Interviewer: The target is a bacterial flavodoxin-like domain-containing protein: MSYSIVYSSRTGNTALLAQAIREALPQEECSYFGAPHAEALGADTIYVGFWTDKGTCDEQTAHFLQSLTNQKVFLFGTAGFGGAPAYFEQILGRVKENLASGVQVVGTYMCQGKMPQVVRDRYEAMEDSPRRTMMLENFDRALSHPDQQDLDGLKQAVTK

The starting design is a 79-residue minibinder: MTPEERLARRTERAGEFAVRELKKAREEARERLKPKGEEAIFLLNLDMELALRMMEIAGAKKNPEAALQALKDFKEAYQ

Computed backbone of the complex, before any changes:
């Protein structure tokens, strides 16, 4: 069964997930690996990776998903905010709104990913507040993500 | 209507209002920030995502005031 992997990544987080999927699956069955592209549409299963933007997928991923008609897809993604499975489920729900009814979602996976330093700098400069504290604590937790446990969890999700 | 049902309705209405007003406020801020470049827009979108997460937590805790406070905090940051 052939598969393709497409991903959109701002800071490298989602690219690490895409690489882990390719490592977990038979290399010879991968027909496409890279940025969203029509070449990926020929595979039996399409692994589609996004980074979270405004509580949903990035626009490049949204456009690719909207081009699908009846394919099998596995959705994977990263978000700068972590620690709450319900939050990831809400993001995935919004991402799925890009899909036509004929598209079959065969699985999903999300994990936290590190945030760029400009985020920490901005919040360090702000006056003390609960939102400042929440962002700085989240930034520090996110620094090591995606970690090996995240990648192993993804490998399990794609091989079961 | 029971007190629990009243709270659930207030929570739902406050959450819906907060999300709607957040999207409006973000769009207004986006227009002012466009000349400042892509980094400013990225930080704006991240602040919107933080506010959405705080509103979702407020909804789960049935705390309509916290949802409205998350909206206020966002608007104040972008006034």
């Amino acid at each position: 069964m052939s598969y393709s992997i497409v991903y959109s990544s701002r800071t490298g987080n989602t690219a690490l997930l895409a690489q882990a999927i390719r490592e977990a699956l038979p290399q010879e069955e991968c027909s496409y690996f890279g940025a969203p592209h029509a070449e990926a549409l020929g595979a039996d299963t399409i692994y589609v990776g996004f980074w979270t933007d405004k509580g949903t997928c990035d626009e490049q991923t949204a456009h690719f998903l909207q081009s699908l008609t009846n394919q099998k897809v596995f959705l994977f993604g990263t978000a700068g905010f972590g620690g709450a499975p319900a939050y990831f489920e809400q993001i995935l729900g919004r991402v799925k709104e890009n899909l036509a009814s004929g598209v079959q979602v065969v699985g999903t996976y999300m994990c936290q990913g590190k945030m760029p330093q400009v985020v920490r700098d901005r919040y360090e400069a702000m006056e003390d507040s609960p939102r400042r504290t929440m962002m700085l604590e989240n930034f520090d937790r996110a620094l090591s993500h995606p970690d090996q446990q995240d990648l192993d969890g993804l490998k399990q999700a794609v091989t079961k | 209507m029971t007190p629990e049902e009243r709270l659930a309705r207030r929570t739902e209405r406050a959450g819906e209002f907060a999300v709607r007003e957040l999207k409006k406020a973000r769009e207004e801020a986006r227009e002012r920030l466009k000349p400042k470049g892509e980094e400013a827009i990225f930080l704006l979108n991240l602040d919107m995502e933080l506010a959405l997460r705080m509103m979702e937590i407020a909804g789960a805790k049935k705390n309509p005031e916290a949802a409205l406070q998350a909206l206020k905090d966002f608007k104040e940051a972008y006034q």

How does it sit on the target?

Designer: All structures and outcomes here are computed rather than measured, so real binding may differ. The binder's second helix makes most of the contacts. Its F42, L43, L46 and L50 cover a largely nonpolar surface including target F81, M115, V118 and V119. Binder D47 pairs with target R122 and R131, while binder N45, E49 and R53 meet the target's loops.

Interviewer: Each step mutates the baseline, the best design so far. Is L52N, in the second helix, likely to strengthen binding?

Designer: No, it is predicted to weaken it. Binder L52 only grazes target G55, yet with asparagine there is no reliable bound arrangement. That faint contact explains little; perhaps asparagine supports the helix less well.

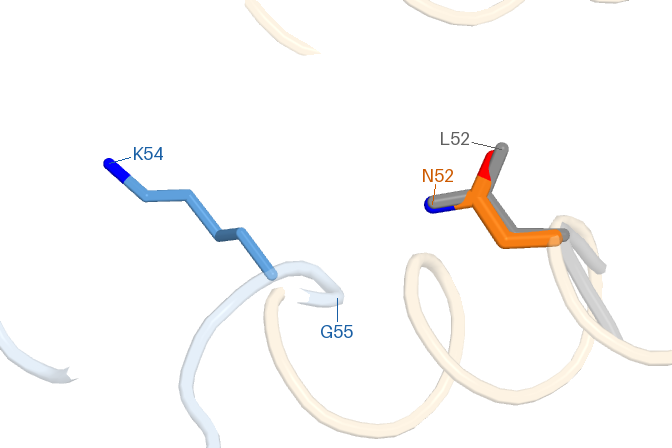
L52N overlaid on the baseline pose near target K54 and G55, with the old side chain gray, the new one orange and target residues blue. Only one of the repeated predictions is pictured each time, with dashes for its possible hydrogen bonds; only those that persist from model to model count as bonds in the text.

Interviewer: Does D47F, in the same helix, make this a weaker binder?

Designer: Yes, weaker in the prediction. Aspartate forms salt bridges with target R122 and R131 and a hydrogen bond with Y123. A phenylalanine ring offers neither kind of bond, which may be why the binder's placement becomes uncertain.

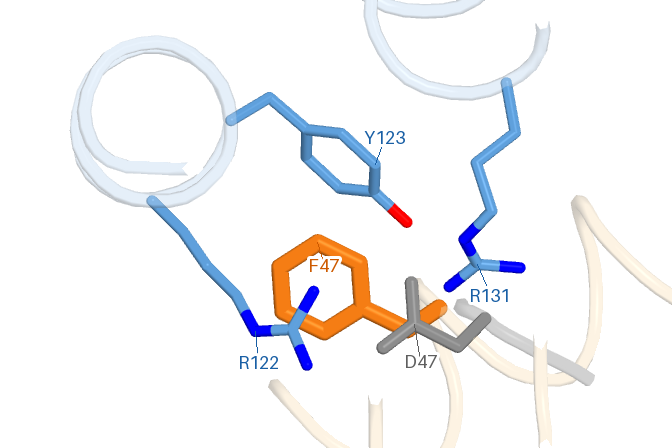
D47F overlaid on the baseline pose, with target R122, Y123 and R131.

Interviewer: Is N45K together with D47V bad news for binding?

Designer: Yes, predicted binding falls, with no dependable pose. Binder N45 hydrogen-bonds to target D53 and rests against target K54, which might repel a lysine. Valine cannot form D47's salt bridges. Either mutation could be responsible.

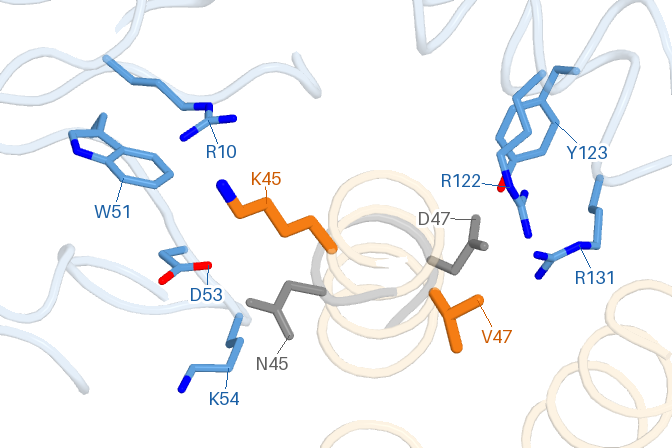
N45K and D47V overlaid on the baseline pose, with target residues including D53, K54, R122 and R131.

Interviewer: Where does N45Q belong: stronger binder, weaker binder or no change?

Designer: Weaker binder, as modelled, so the starting design remains the baseline. Glutamine keeps the amide that asparagine offers target D53, but the complex is no longer clearly defined. The extra carbon may put that amide out of position.

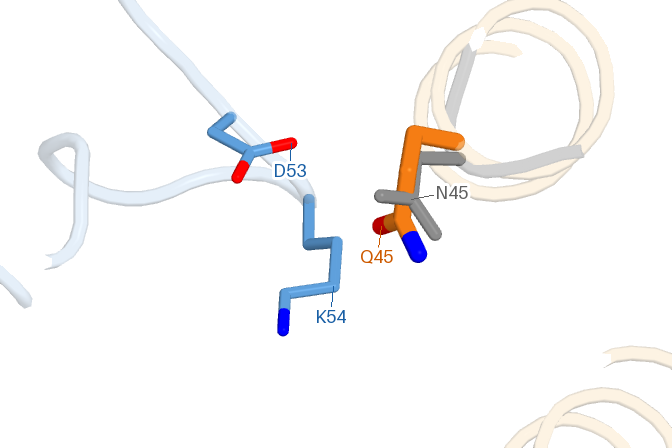
N45Q overlaid on the baseline pose, beside target D53 and K54.

Interviewer: What does E56A, late in the second helix, do to binding?

Designer: It greatly strengthens predicted binding and becomes the baseline. Glutamate lies against target Q90, whereas alanine nestles against A86, Y87 and Q90. A small, uncharged side chain probably lets the two helices fit together better.

Contacts shift elsewhere too. Binder M48, E49 and I57 gain contacts with target K54, D53 and A84, respectively, while binder L46 loses target M135 and binder L50 loses target Y123.

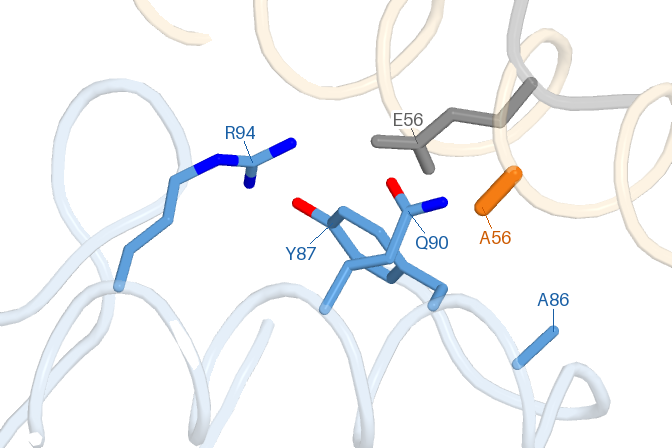
E56A with target A86, Y87, Q90 and R94.

Interviewer: Are E49H and R53F, both in that helix, likely to strengthen binding together?

Designer: No, they are expected to weaken it greatly. Binder E49 hydrogen-bonds to the backbone of target K54. Binder R53 does the same with target G82 and lies against F81, A84 and Y87. With the two rings substituted, no convincing pose emerges. Losing those bonds may matter, but this step cannot separate the mutations.

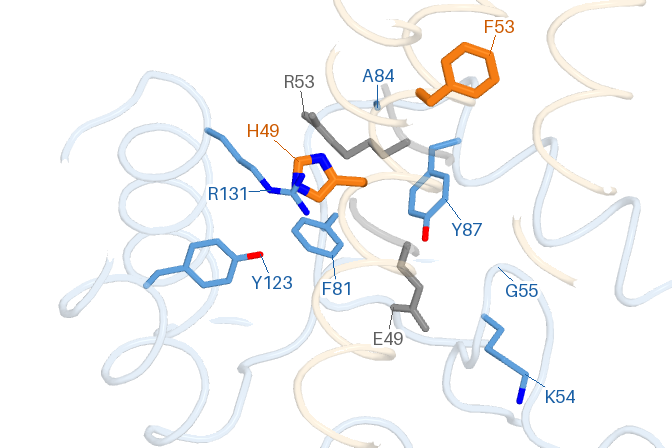
E49H and R53F overlaid on the baseline pose, with target residues including K54, F81, A84 and Y87.

Interviewer: Does E49A alone make a weaker binder?

Designer: Yes, far weaker by prediction, with its placement in doubt. Besides its backbone hydrogen bond, glutamate touches target T52, D53, K54 and F81. Alanine removes a negative charge near target D53, but any relief seems outweighed by giving up the bond and the packing.

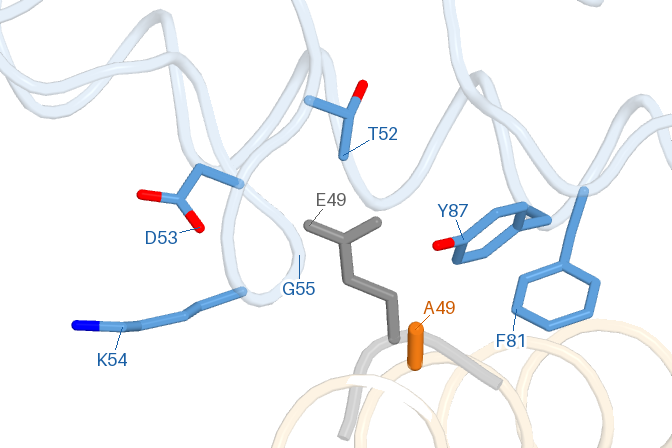
E49A with target T52, D53, K54, G55, F81 and Y87.

Interviewer: Is the second-helix pair L44Q and R53W bad news for binding?

Designer: Yes, very bad news for modelled binding, and no trustworthy pose remains. Binder L44 has no consistent target contact, though it may support the fold. Tryptophan may be unable to copy arginine's bond to the backbone of target G82. Neither mutation can be blamed alone.

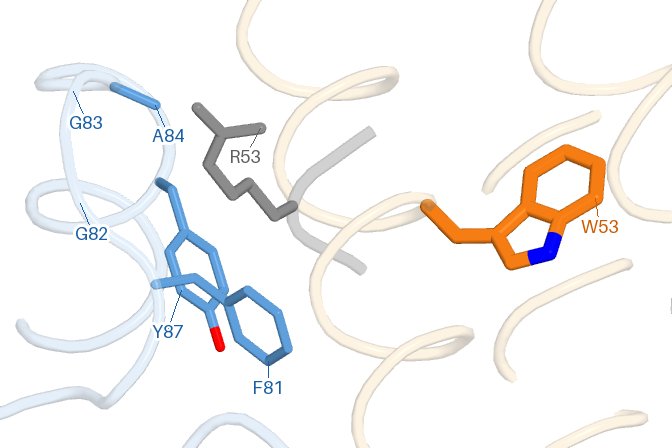
R53W overlaid on the baseline pose, with target F81, G82, G83, A84 and Y87.

Interviewer: How would you sort E49D with the third-helix mutation F74Y: stronger, weaker or no change?

Designer: Stronger, in the prediction, and both mutations join the baseline. Aspartate hydrogen-bonds to the backbone of target G55 as well as K54, still touches F81, and no longer sits close to negatively charged D53. The shorter acid seems to suit this loop better.

Binder F74 brushes target R131, while tyrosine makes no lasting contact. Elsewhere, binder F42 gains target V118 and binder M54 loses target M134.

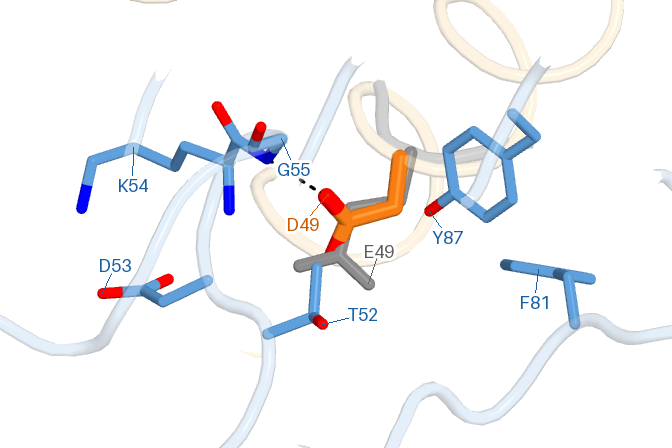
E49D with target T52, D53, K54, G55, F81 and Y87.

Interviewer: What does the reversal Y74F do to binding?

Designer: Nothing notable; computed binding holds steady, and the baseline keeps Y74. Neither ring consistently touches the target here. This points to E49D as the source of the previous gain.

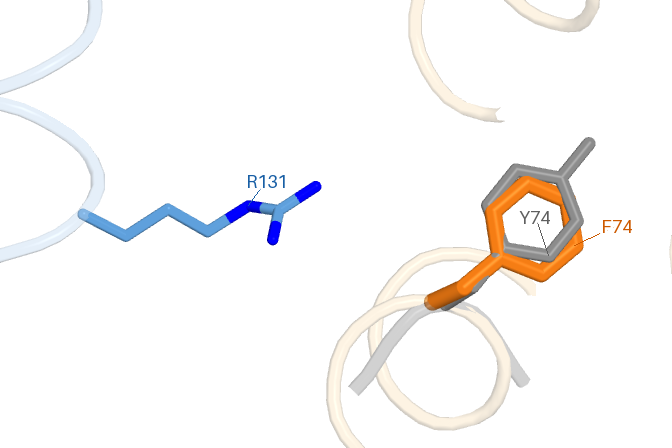
Y74F with target R131.

Interviewer: Is A56L likely to strengthen binding?

Designer: No, the prediction is weaker binding. Leucine meets target A86, Y87 and Q90, just as alanine does. However, binder F42 loses target V118 and V119, and binder R53 loses target A84. New contacts from binder N45 to target D53 and binder L52 to target R94 apparently do not compensate. The added bulk may shift the whole helix, consistent with glutamate also faring worse than alanine.

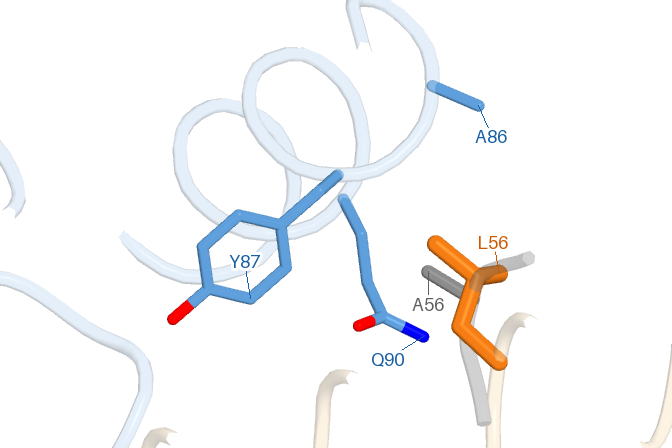
A56L with target A86, Y87 and Q90.

Interviewer: Does D73A, in the third helix, make a weaker binder?

Designer: Not weaker, just about equivalent as modelled, so D73 stays. Aspartate only skims target R131, and alanine has no regular contact, so there seems little to lose.

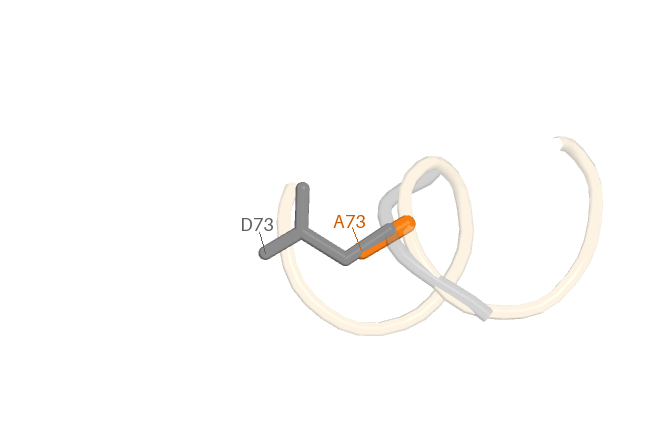
D73A, with no target residue close enough to be drawn.

Interviewer: Is I57R, in the second helix, bad news for binding?

Designer: Yes, predicted binding drops sharply. Isoleucine rests on target A84, whereas arginine finds no stable partner. Binder F42 also loses target V118, and binder A56 loses target Q90. A long, charged side chain probably suits this small nonpolar patch poorly.

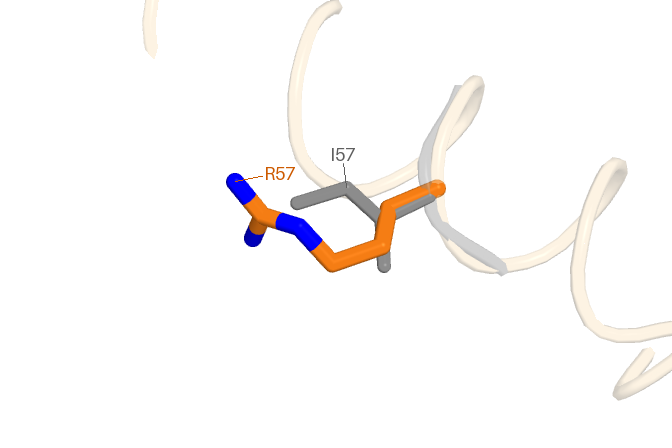
I57R with the baseline binder overlaid on the new pose and no target residue close enough to be drawn.

Interviewer: Which bin takes R26M, in the first helix: stronger, weaker or no change?

Designer: No change is predicted, and R26 stays. Both side chains lie against target K54. Removing a positive charge beside that lysine brings no clear benefit, suggesting that any repulsion matters little.

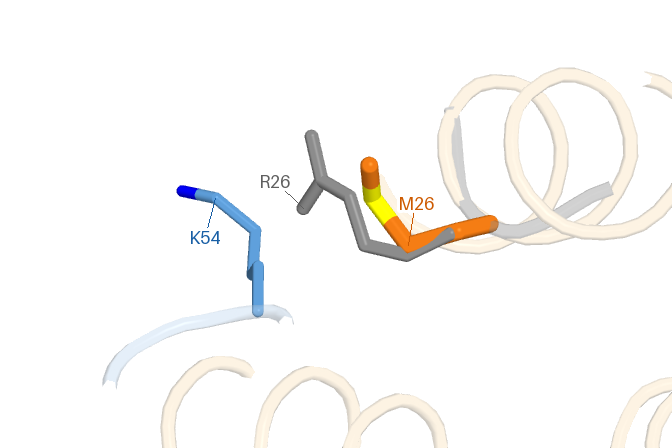
R26M beside target K54.

Interviewer: What does I57L do to binding?

Designer: Expected binding stays about level, so the baseline keeps I57. Leucine preserves the contact with target A84. Taken with the arginine result, this suggests that nonpolar character matters more here than exact branching.

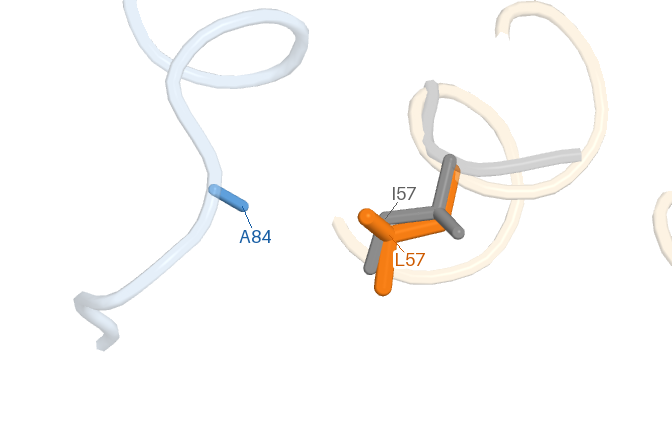
I57L beside target A84.

Interviewer: Is F42M, early in the second helix, likely to strengthen binding?

Designer: No, it is predicted to be neutral, and F42 stays. Phenylalanine touches target R10, P116, V118 and V119, while methionine keeps only V119. The contacts do not explain why that loss is tolerated.

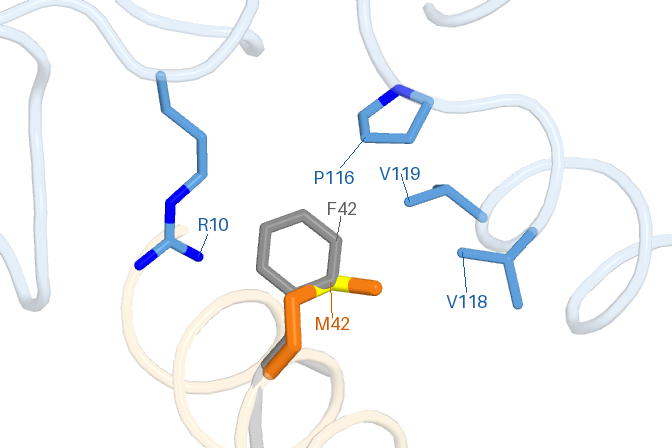
F42M with target R10, P116, V118 and V119.

Interviewer: Which design ranks best overall?

Designer: The one carrying E56A, E49D and F74Y, with a confidently modelled interface and far better predicted binding than the start: MTPEERLARRTERAGEFAVRELKKAREEARERLKPKGEEAIFLLNLDMDLALRMMAIAGAKKNPEAALQALKDYKEAYQ

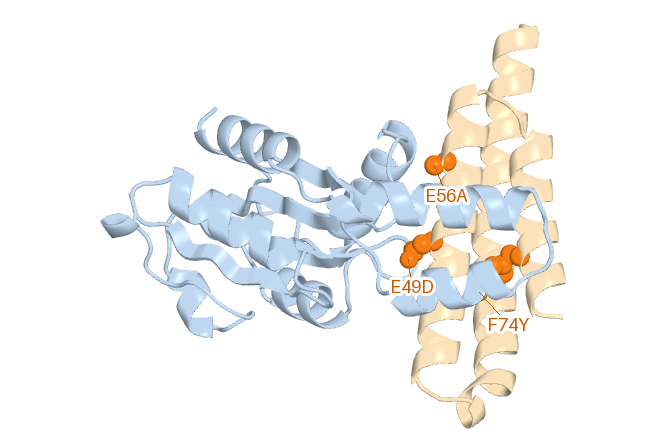
The whole final complex, with the target pale blue, the binder pale orange and the side chains changed by E49D, E56A and F74Y as orange spheres.

Interviewer: What does this target want from a binder?

Designer: The predictions favor a closely fitted second helix. That means a small alanine at binder position 56 against target A86, Y87 and Q90, and aspartate at 49 to bond with the backbone of target K54 and G55. They also favor isoleucine or leucine at 57 against target A84, asparagine at 45 beside target K54, aspartate at 47 for target R122 and Y123, and leucine over asparagine at 52.

Binder R53, bonded to the backbone of target G82, looks worth keeping, though it changes only in paired mutations. Binder L43, L46 and L50 supply nonpolar packing, with no alternatives compared. Binder positions 26, 42, 73 and 74 tolerate the substitutions tried.

The predictions argue against bulk at binder position 56, arginine at 57, a longer amide at 45, and removing the acid at either 47 or 49.